The target is a bacterial ferredoxin.

Target sequence: MALKIIEECISCGACEPECPNGAISEAEDIYVIDPGHCTECYGFYTTQQCADVCPVEACVKDDKYPETAAELKEKFLSLYPDGHLENTDKWKPPTL

Starting minibinder: PPHINEAKLMRVFLRLAGGDARLYRRYHDRYVLVILAADSKAGRRRARRVFRRMVRAIARALQ

In silico complex, binder last:
Amino acid sequence: MALKIIEECISCGACEPECPNGAISEAEDIYVIDPGHCTECYGFYTTQQCADVCPVEACVKDDKYPETAAELKEKFLSLYPDGHLENTDKWKPPTL
Amino acid sequence: PPHINEAKLMRVFLRLAGGDARLYRRYHDRYVLVILAADSKAGRRRARRVFRRMVRAIARALQ
């Protein structure tokens, strides 16, 4: 399941450089997360870096696109066929 | 008012101000007042515009 950015976003940009997949960009009104490139940081970090840095807690779980750890692993390998998975044993899904 | 983690917000503004505590405090306090006044969808859009203007002003002051 990808994260999404909600209306509380203040467009500070702190989340964009933290995304290991480059999935975050500035849109017309707020920042947006490309759900096709968001692995919820699976394969990179134990927690979701964009949510950790956001001062207004605008980076939240997107319930429309639930993905299991197994699905996120497949997504990572699809995006990075030669990639090396890291921190997967300690990875925690986003809190609601 | 929106949920604001003030510690995280302070870190964002401090990073933008390049460690200059006086510049950081000037813009942070003003933005906090603006975001606390924003209680509607239109108010949040206005607050975002004010925030973007402040970010650009901080960048110019550091040049």

Every structure and binding outcome here is a computer prediction rather than a measurement.

## Round 1

Problem: Does Phe51→Met/Val55→Arg make a better predicted binder than the starting design?

Solution: Yes, far better, and it becomes the incumbent. The start has no reliable docked position. Now, from binder helix 3, Met51 rests against target Ile10 and Cys12. Binder Arg55 also touches Cys12, forms a salt bridge with target Glu26, and hydrogen-bonds to target Tyr31 and the Ser11 backbone. Either substitution, or both, may be responsible.

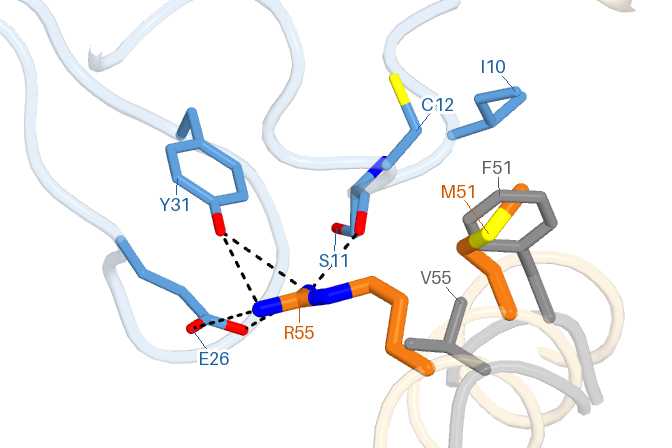
Phe51→Met/Val55→Arg, with old side chains gray, new ones orange, and target Ile10, Ser11, Cys12, Glu26 and Tyr31 blue. Dashes in these pictures mark polar contacts in a single prediction; the text counts only contacts that most of the models share.

## Round 2

Problem: Gain, loss or no change from Ile4→Val/Val12→Pro?

Solution: A large predicted loss. The binder's loop residue 4 stays beside target Val56, but residue 12 trades target Cys12 and Pro55 for Ala14. Proline, lacking a backbone NH, may distort helix 1.

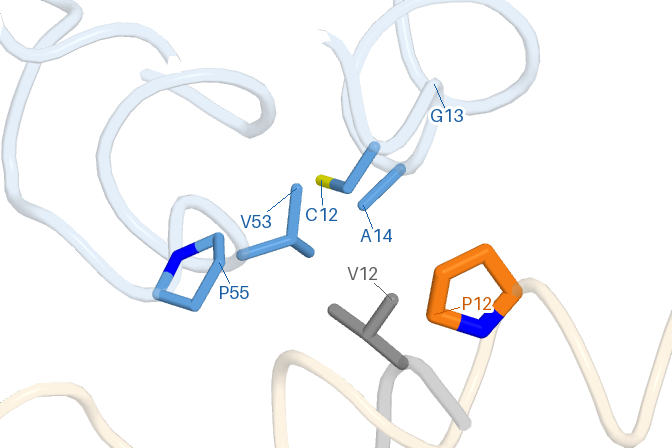
Val12→Pro near target Cys12, Ala14 and Pro55.

## Round 3

Problem: Does Arg15→Lys/Arg44→Tyr damage binding or not?

Solution: It does; predicted binding suffers. Binder Lys15 keeps helix 1's salt bridge to target Glu18. On helix 3, Tyr44 gives up the bridge to target Glu7 and lies against Glu8 and Ile10. That lost charge pair is the likelier cause.

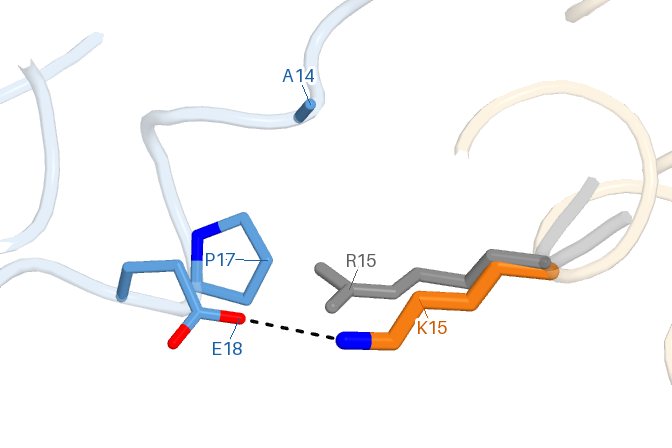
Arg15→Lys near target Ala14, Pro17 and Glu18.

## Round 4

Problem: In which direction does Tyr24→Ala shift affinity?

Solution: Upward; predicted affinity rises, and Ala24 joins the incumbent. Neither side chain at this helix 2 position consistently reaches the target, and binder Lys8 even loses its packing against target Asp52. The contacts do not explain the gain.

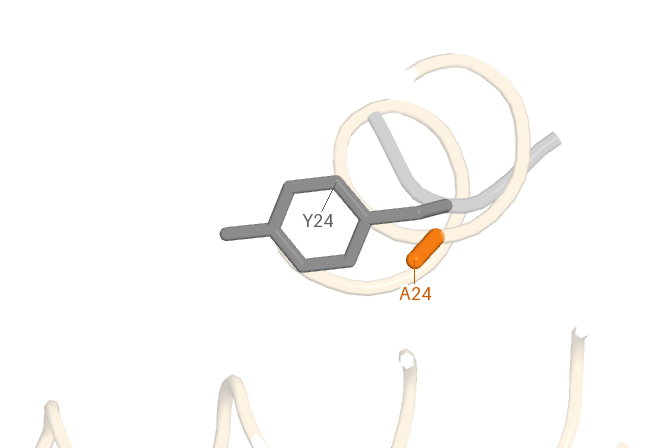
Tyr24→Ala, with no target residue near enough to show.

## Round 5

Problem: Is the Ile4→Val version a better binder than the incumbent?

Solution: No, they are predicted to be on par, so Ile4 stays. Both side chains merely graze target Pro55 and Val56. This points to proline as the trouble in round 2.

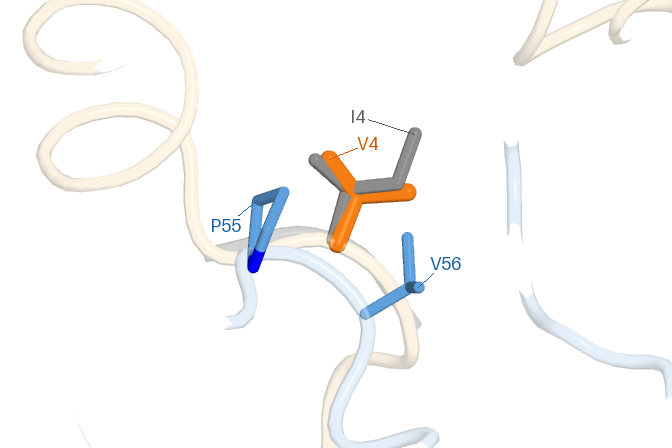
Ile4→Val beside target Pro55 and Val56.

## Round 6

Problem: Gain, loss or no change from Lys8→Tyr/Met51→Val?

Solution: A large predicted loss, with no dependable docking left. In the incumbent, Lys8 on helix 1 hydrogen-bonds to the target's Asp52 backbone and leans on Pro55, while binder Met51 covers target Ile10 and Cys12. This round cannot separate the two substitutions.

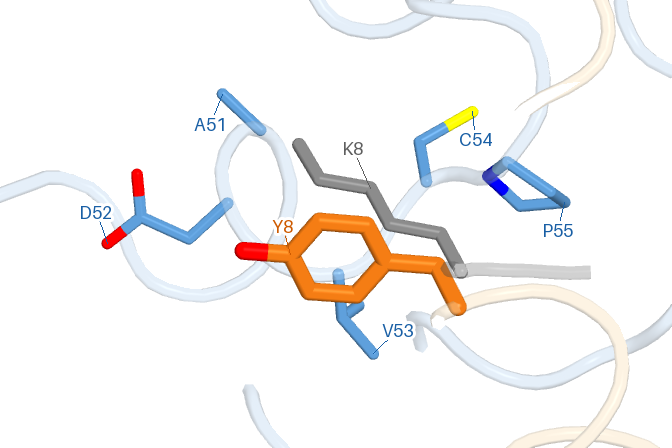
Lys8→Tyr with target Ala51 through Pro55.

## Round 7

Problem: Does Arg48→Gln damage binding or not?

Solution: It does; modelled binding weakens. From binder helix 3, Arg48 hydrogen-bonds to the target's Glu7 and Cys9 backbones, pairs with Asp29, and nestles among Ile10, Ser11 and Ile30. Glutamine retains only the Cys9 bond and Ile10 contact, probably because it is shorter and uncharged.

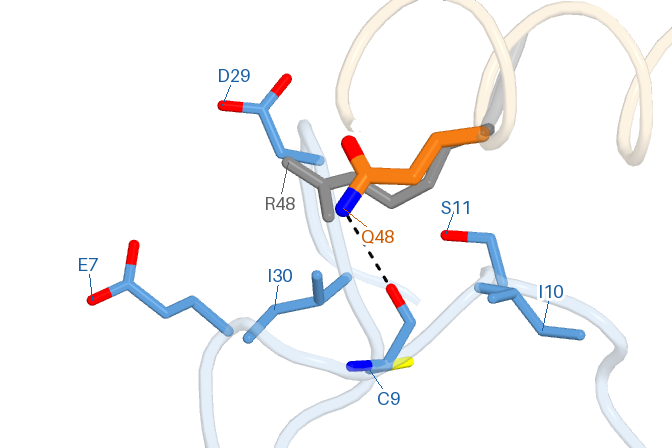
Arg48→Gln among target Glu7, Cys9, Ile10 and Asp29.

## Round 8

Problem: Which way does Arg15→Tyr/Arg48→Trp move affinity?

Solution: Downward; predicted affinity drops steeply. Binder Tyr15 meets target Ala14 and Pro17, and binder Trp48 keeps much of arginine's packing, but their salt bridges to target Glu18 and Asp29 vanish. Aromatic bulk seems a poor replacement for charge, even though binder Arg52 gains a bridge to target Glu26.

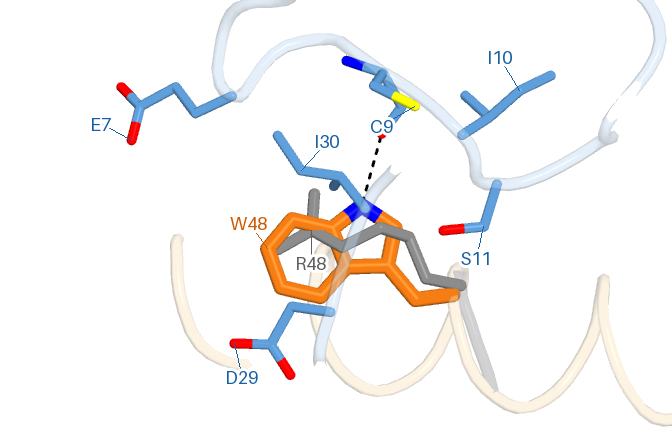
Arg48→Trp among target Cys9, Ile10, Asp29 and Ile30.

## Round 9

Problem: Is the Val12→Phe/Val50→Ala version a better binder than the incumbent?

Solution: No, it is predicted to be far poorer. Binder Phe12 keeps target Cys12 but exchanges Pro55 for Ala14, while position 50 on helix 3 has no lasting target contact either way. The ring may be too bulky, though an effect of Ala50 cannot be excluded.

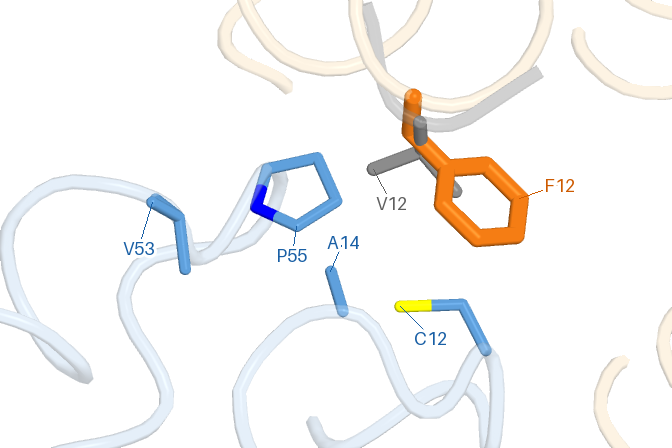
Val12→Phe near target Cys12, Ala14 and Pro55.

## Round 10

Problem: Gain, loss or no change from Leu9→Met?

Solution: Essentially no predicted change, so Leu9 stays. On binder helix 1, methionine keeps target Pro55 and also reaches Ile10. An extra contact need not bring an advantage.

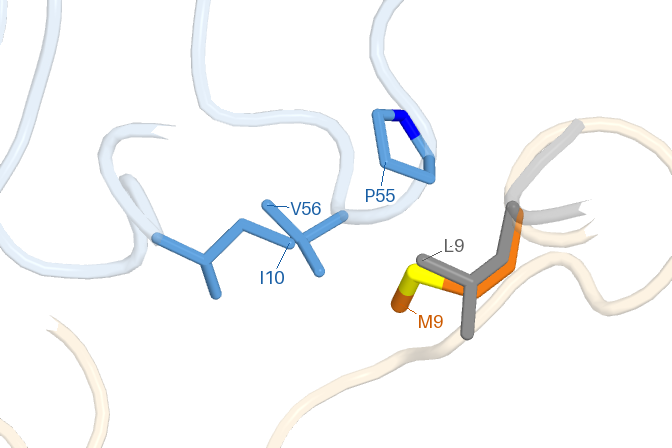
Leu9→Met near target Ile10, Pro55 and Val56.

## Round 11

Problem: Does Leu9→Val damage binding or not?

Solution: It does; computed binding suffers. Binder Val9 still touches target Pro55, but binder Val12 no longer does. Since leucine and methionine both serve, the shorter, beta-branched valine may seat helix 1 less well.

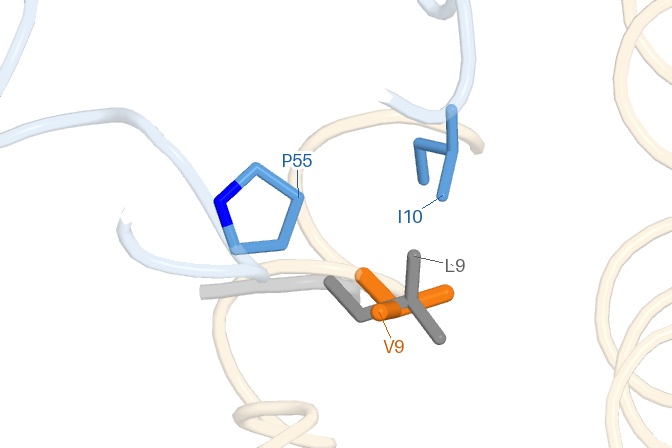
Leu9→Val near target Ile10 and Pro55.

## Round 12

Problem: In which direction does Lys8→Gln shift affinity?

Solution: Downward; predicted affinity falls sharply. Glutamine holds neither the target's Asp52 backbone nor Pro55, and binder Arg45 stops packing against target Asp29. Lysine's reach and positive charge probably suit this carbonyl on an acidic target.

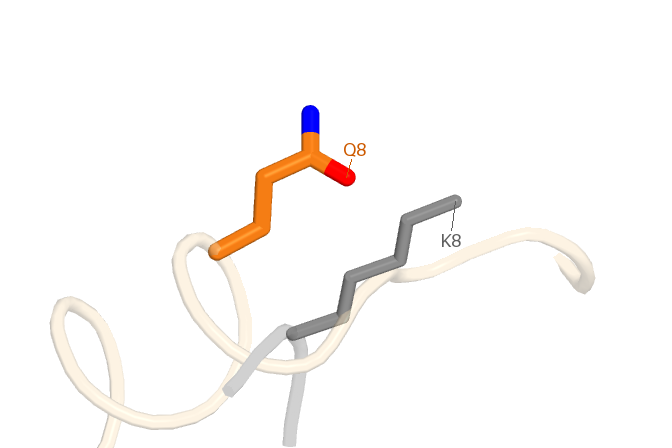
Lys8→Gln, with the old binder overlaid on the new pose and no target residue near enough to show.

## Round 13

Problem: Does His3→Lys make a better binder than the incumbent?

Solution: No, the predictions are about level, and His3 stays. Either residue in this binder loop only brushes target Pro55 and Val56, and the added charge finds no steady partner.

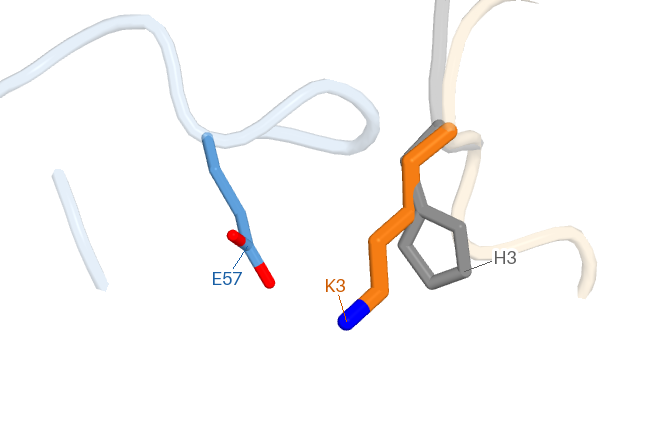
His3→Lys near target Glu57.

## Round 14

Problem: Gain, loss or no change from Ile4→Ser?

Solution: A predicted loss. Serine still skims target Pro55 and Val56, but neighboring binder Asn5 loses its packing against Pro55. Given that valine is tolerated, a nonpolar side chain may help position this loop.

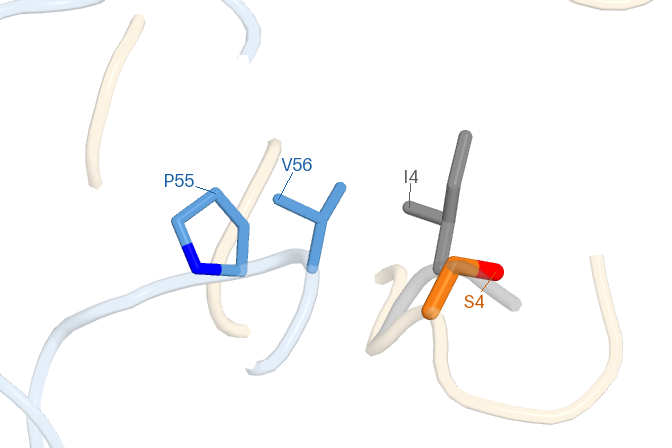
Ile4→Ser beside target Pro55 and Val56.

## Round 15

Problem: Does His3→Lys/Asp20→Asn damage binding or not?

Solution: It doesn't; predicted binding is stable, and the incumbent stands. Binder Lys3 again sits at the fringe of target Pro55 and Val56, and loop position 20 has no regular target partner before or after.

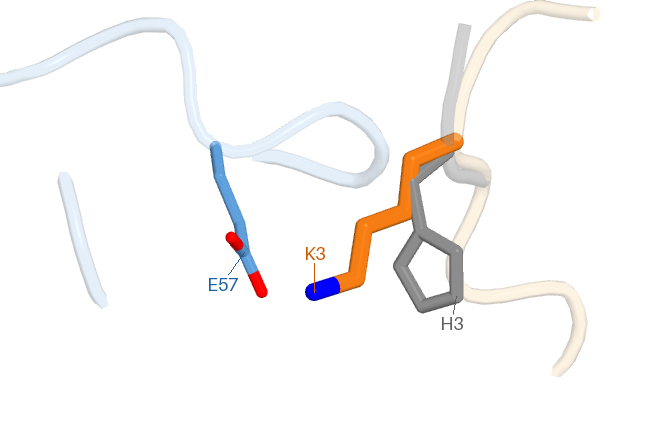
His3→Lys beside target Glu57.

## Round 16

Problem: Which way does Lys8→Tyr move affinity?

Solution: Downward; expected affinity drops a long way. Tyrosine preserves contact with target Pro55 but not the hydrogen bond to Asp52, and binder Arg45 loses a salt bridge to target Asp29. Packing alone appears insufficient. This substitution could explain much of round 6, leaving the effect of binder Val51 unknown.

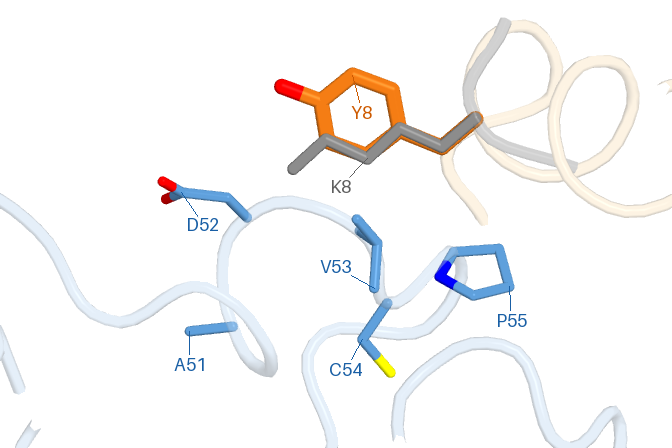
Lys8→Tyr near target Asp52, Val53 and Pro55.

## Round 17

Problem: Is the Met51→Leu/Arg52→Lys version a better binder than the incumbent?

Solution: No, it is predicted to be much poorer. On binder helix 3, Leu51 still covers target Ile10 and Cys12, but Lys52 drops arginine's hydrogen bond to the target's Asp29 backbone. Binder Arg15 also loses its bridge to target Glu18. The contacts implicate Lys52, although leucine's branched shape could matter too.

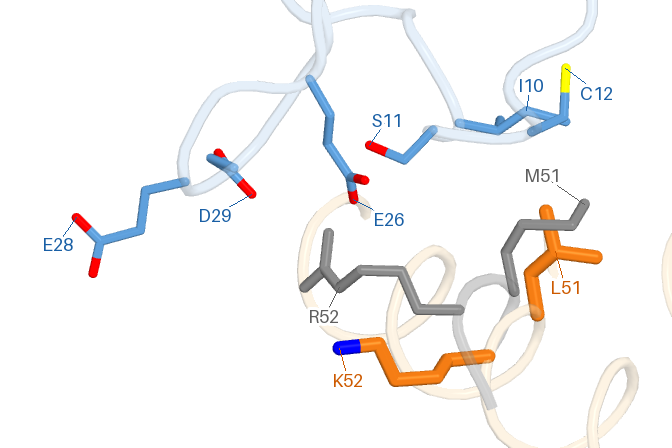
Met51→Leu/Arg52→Lys near target Ile10, Cys12, Glu26 and Asp29.

## Round 18

Problem: Gain, loss or no change from Met51→Lys?

Solution: A large predicted loss. Packing against target Ile10 and Cys12 gives way to hydrogen bonds with the Ser11 and Cys12 backbones. The binder shifts, and its Arg44 loses the bridge to target Glu7. A charge seems ill suited to this nonpolar patch.

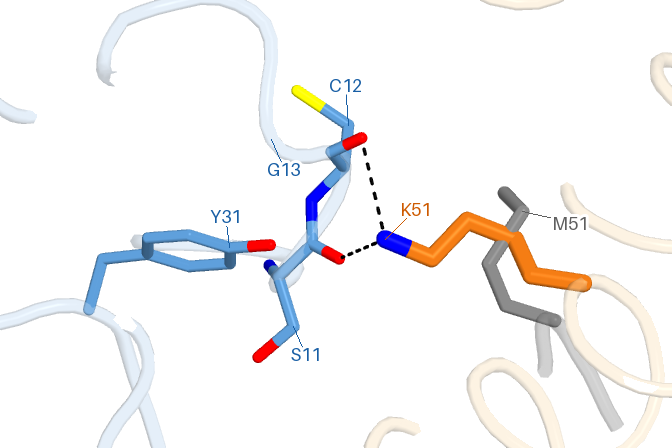
Met51→Lys near target Ser11, Cys12, Gly13 and Tyr31, with the old binder overlaid on the new pose.

## Round 19

Problem: Does Tyr31→Met in the binder damage binding or not?

Solution: It doesn't; predicted binding improves, and Met31 is kept. This helix 2 residue touches target Ile10 more lightly than tyrosine does, while binder His3 and Lys8 gain packing against target Glu57 and Asp52, respectively. Removing the ring may let the binder settle more snugly elsewhere.

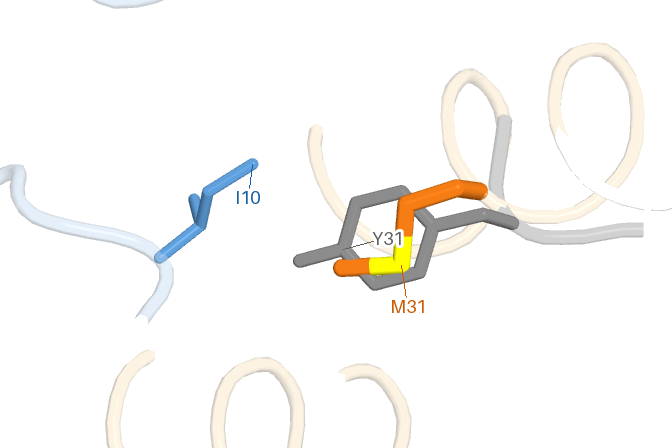
Binder Tyr31→Met beside target Ile10.

## What the predictions favor

The best design carries Tyr24→Ala/Tyr31→Met/Phe51→Met/Val55→Arg. Its interface is confidently modelled, and it is predicted to bind far better than the start.

Final sequence: PPHINEAKLMRVFLRLAGGDARLARRYHDRMVLVILAADSKAGRRRARRVMRRMRRAIARALQ

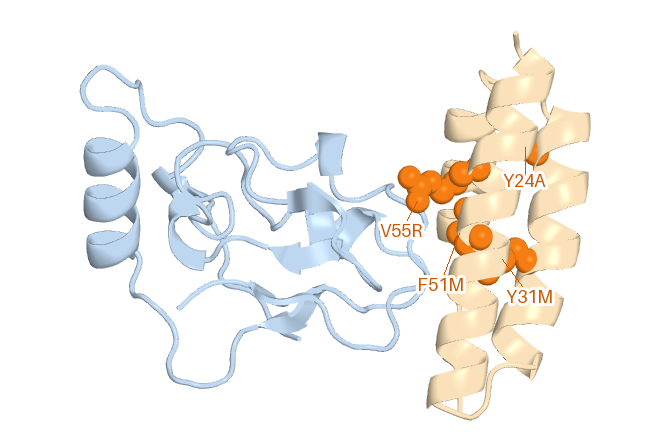
The final complex, with the target pale blue, the binder pale orange, and side chains that differ from the start as orange spheres.

The predictions favor long, positive side chains facing this target's carboxylates and exposed backbone. Single substitutions support this most clearly for binder Lys8, at target Asp52, and binder Arg48, at target Glu7, Cys9 and Asp29. Binder Arg15, Arg44, Arg52 and Arg55 extend the pattern to target Glu18, Glu7, Asp29 and Glu26, respectively, though each is tested only alongside another substitution.

Against target Ile10, Cys12 and Pro55, they favor well-sized nonpolar binder residues: methionine at 51, leucine or methionine at 9, and probably valine at 12, with the untested Ile35 also touching this patch. Elsewhere on the binder, they prefer isoleucine or valine over serine at 4, and Met31 and Ala24 over tyrosines.

They argue against putting lysine at binder position 51, shortening position 9, or replacing Lys8 or Arg48 with neutral residues, and, less certainly, against proline or a bulky ring at 12.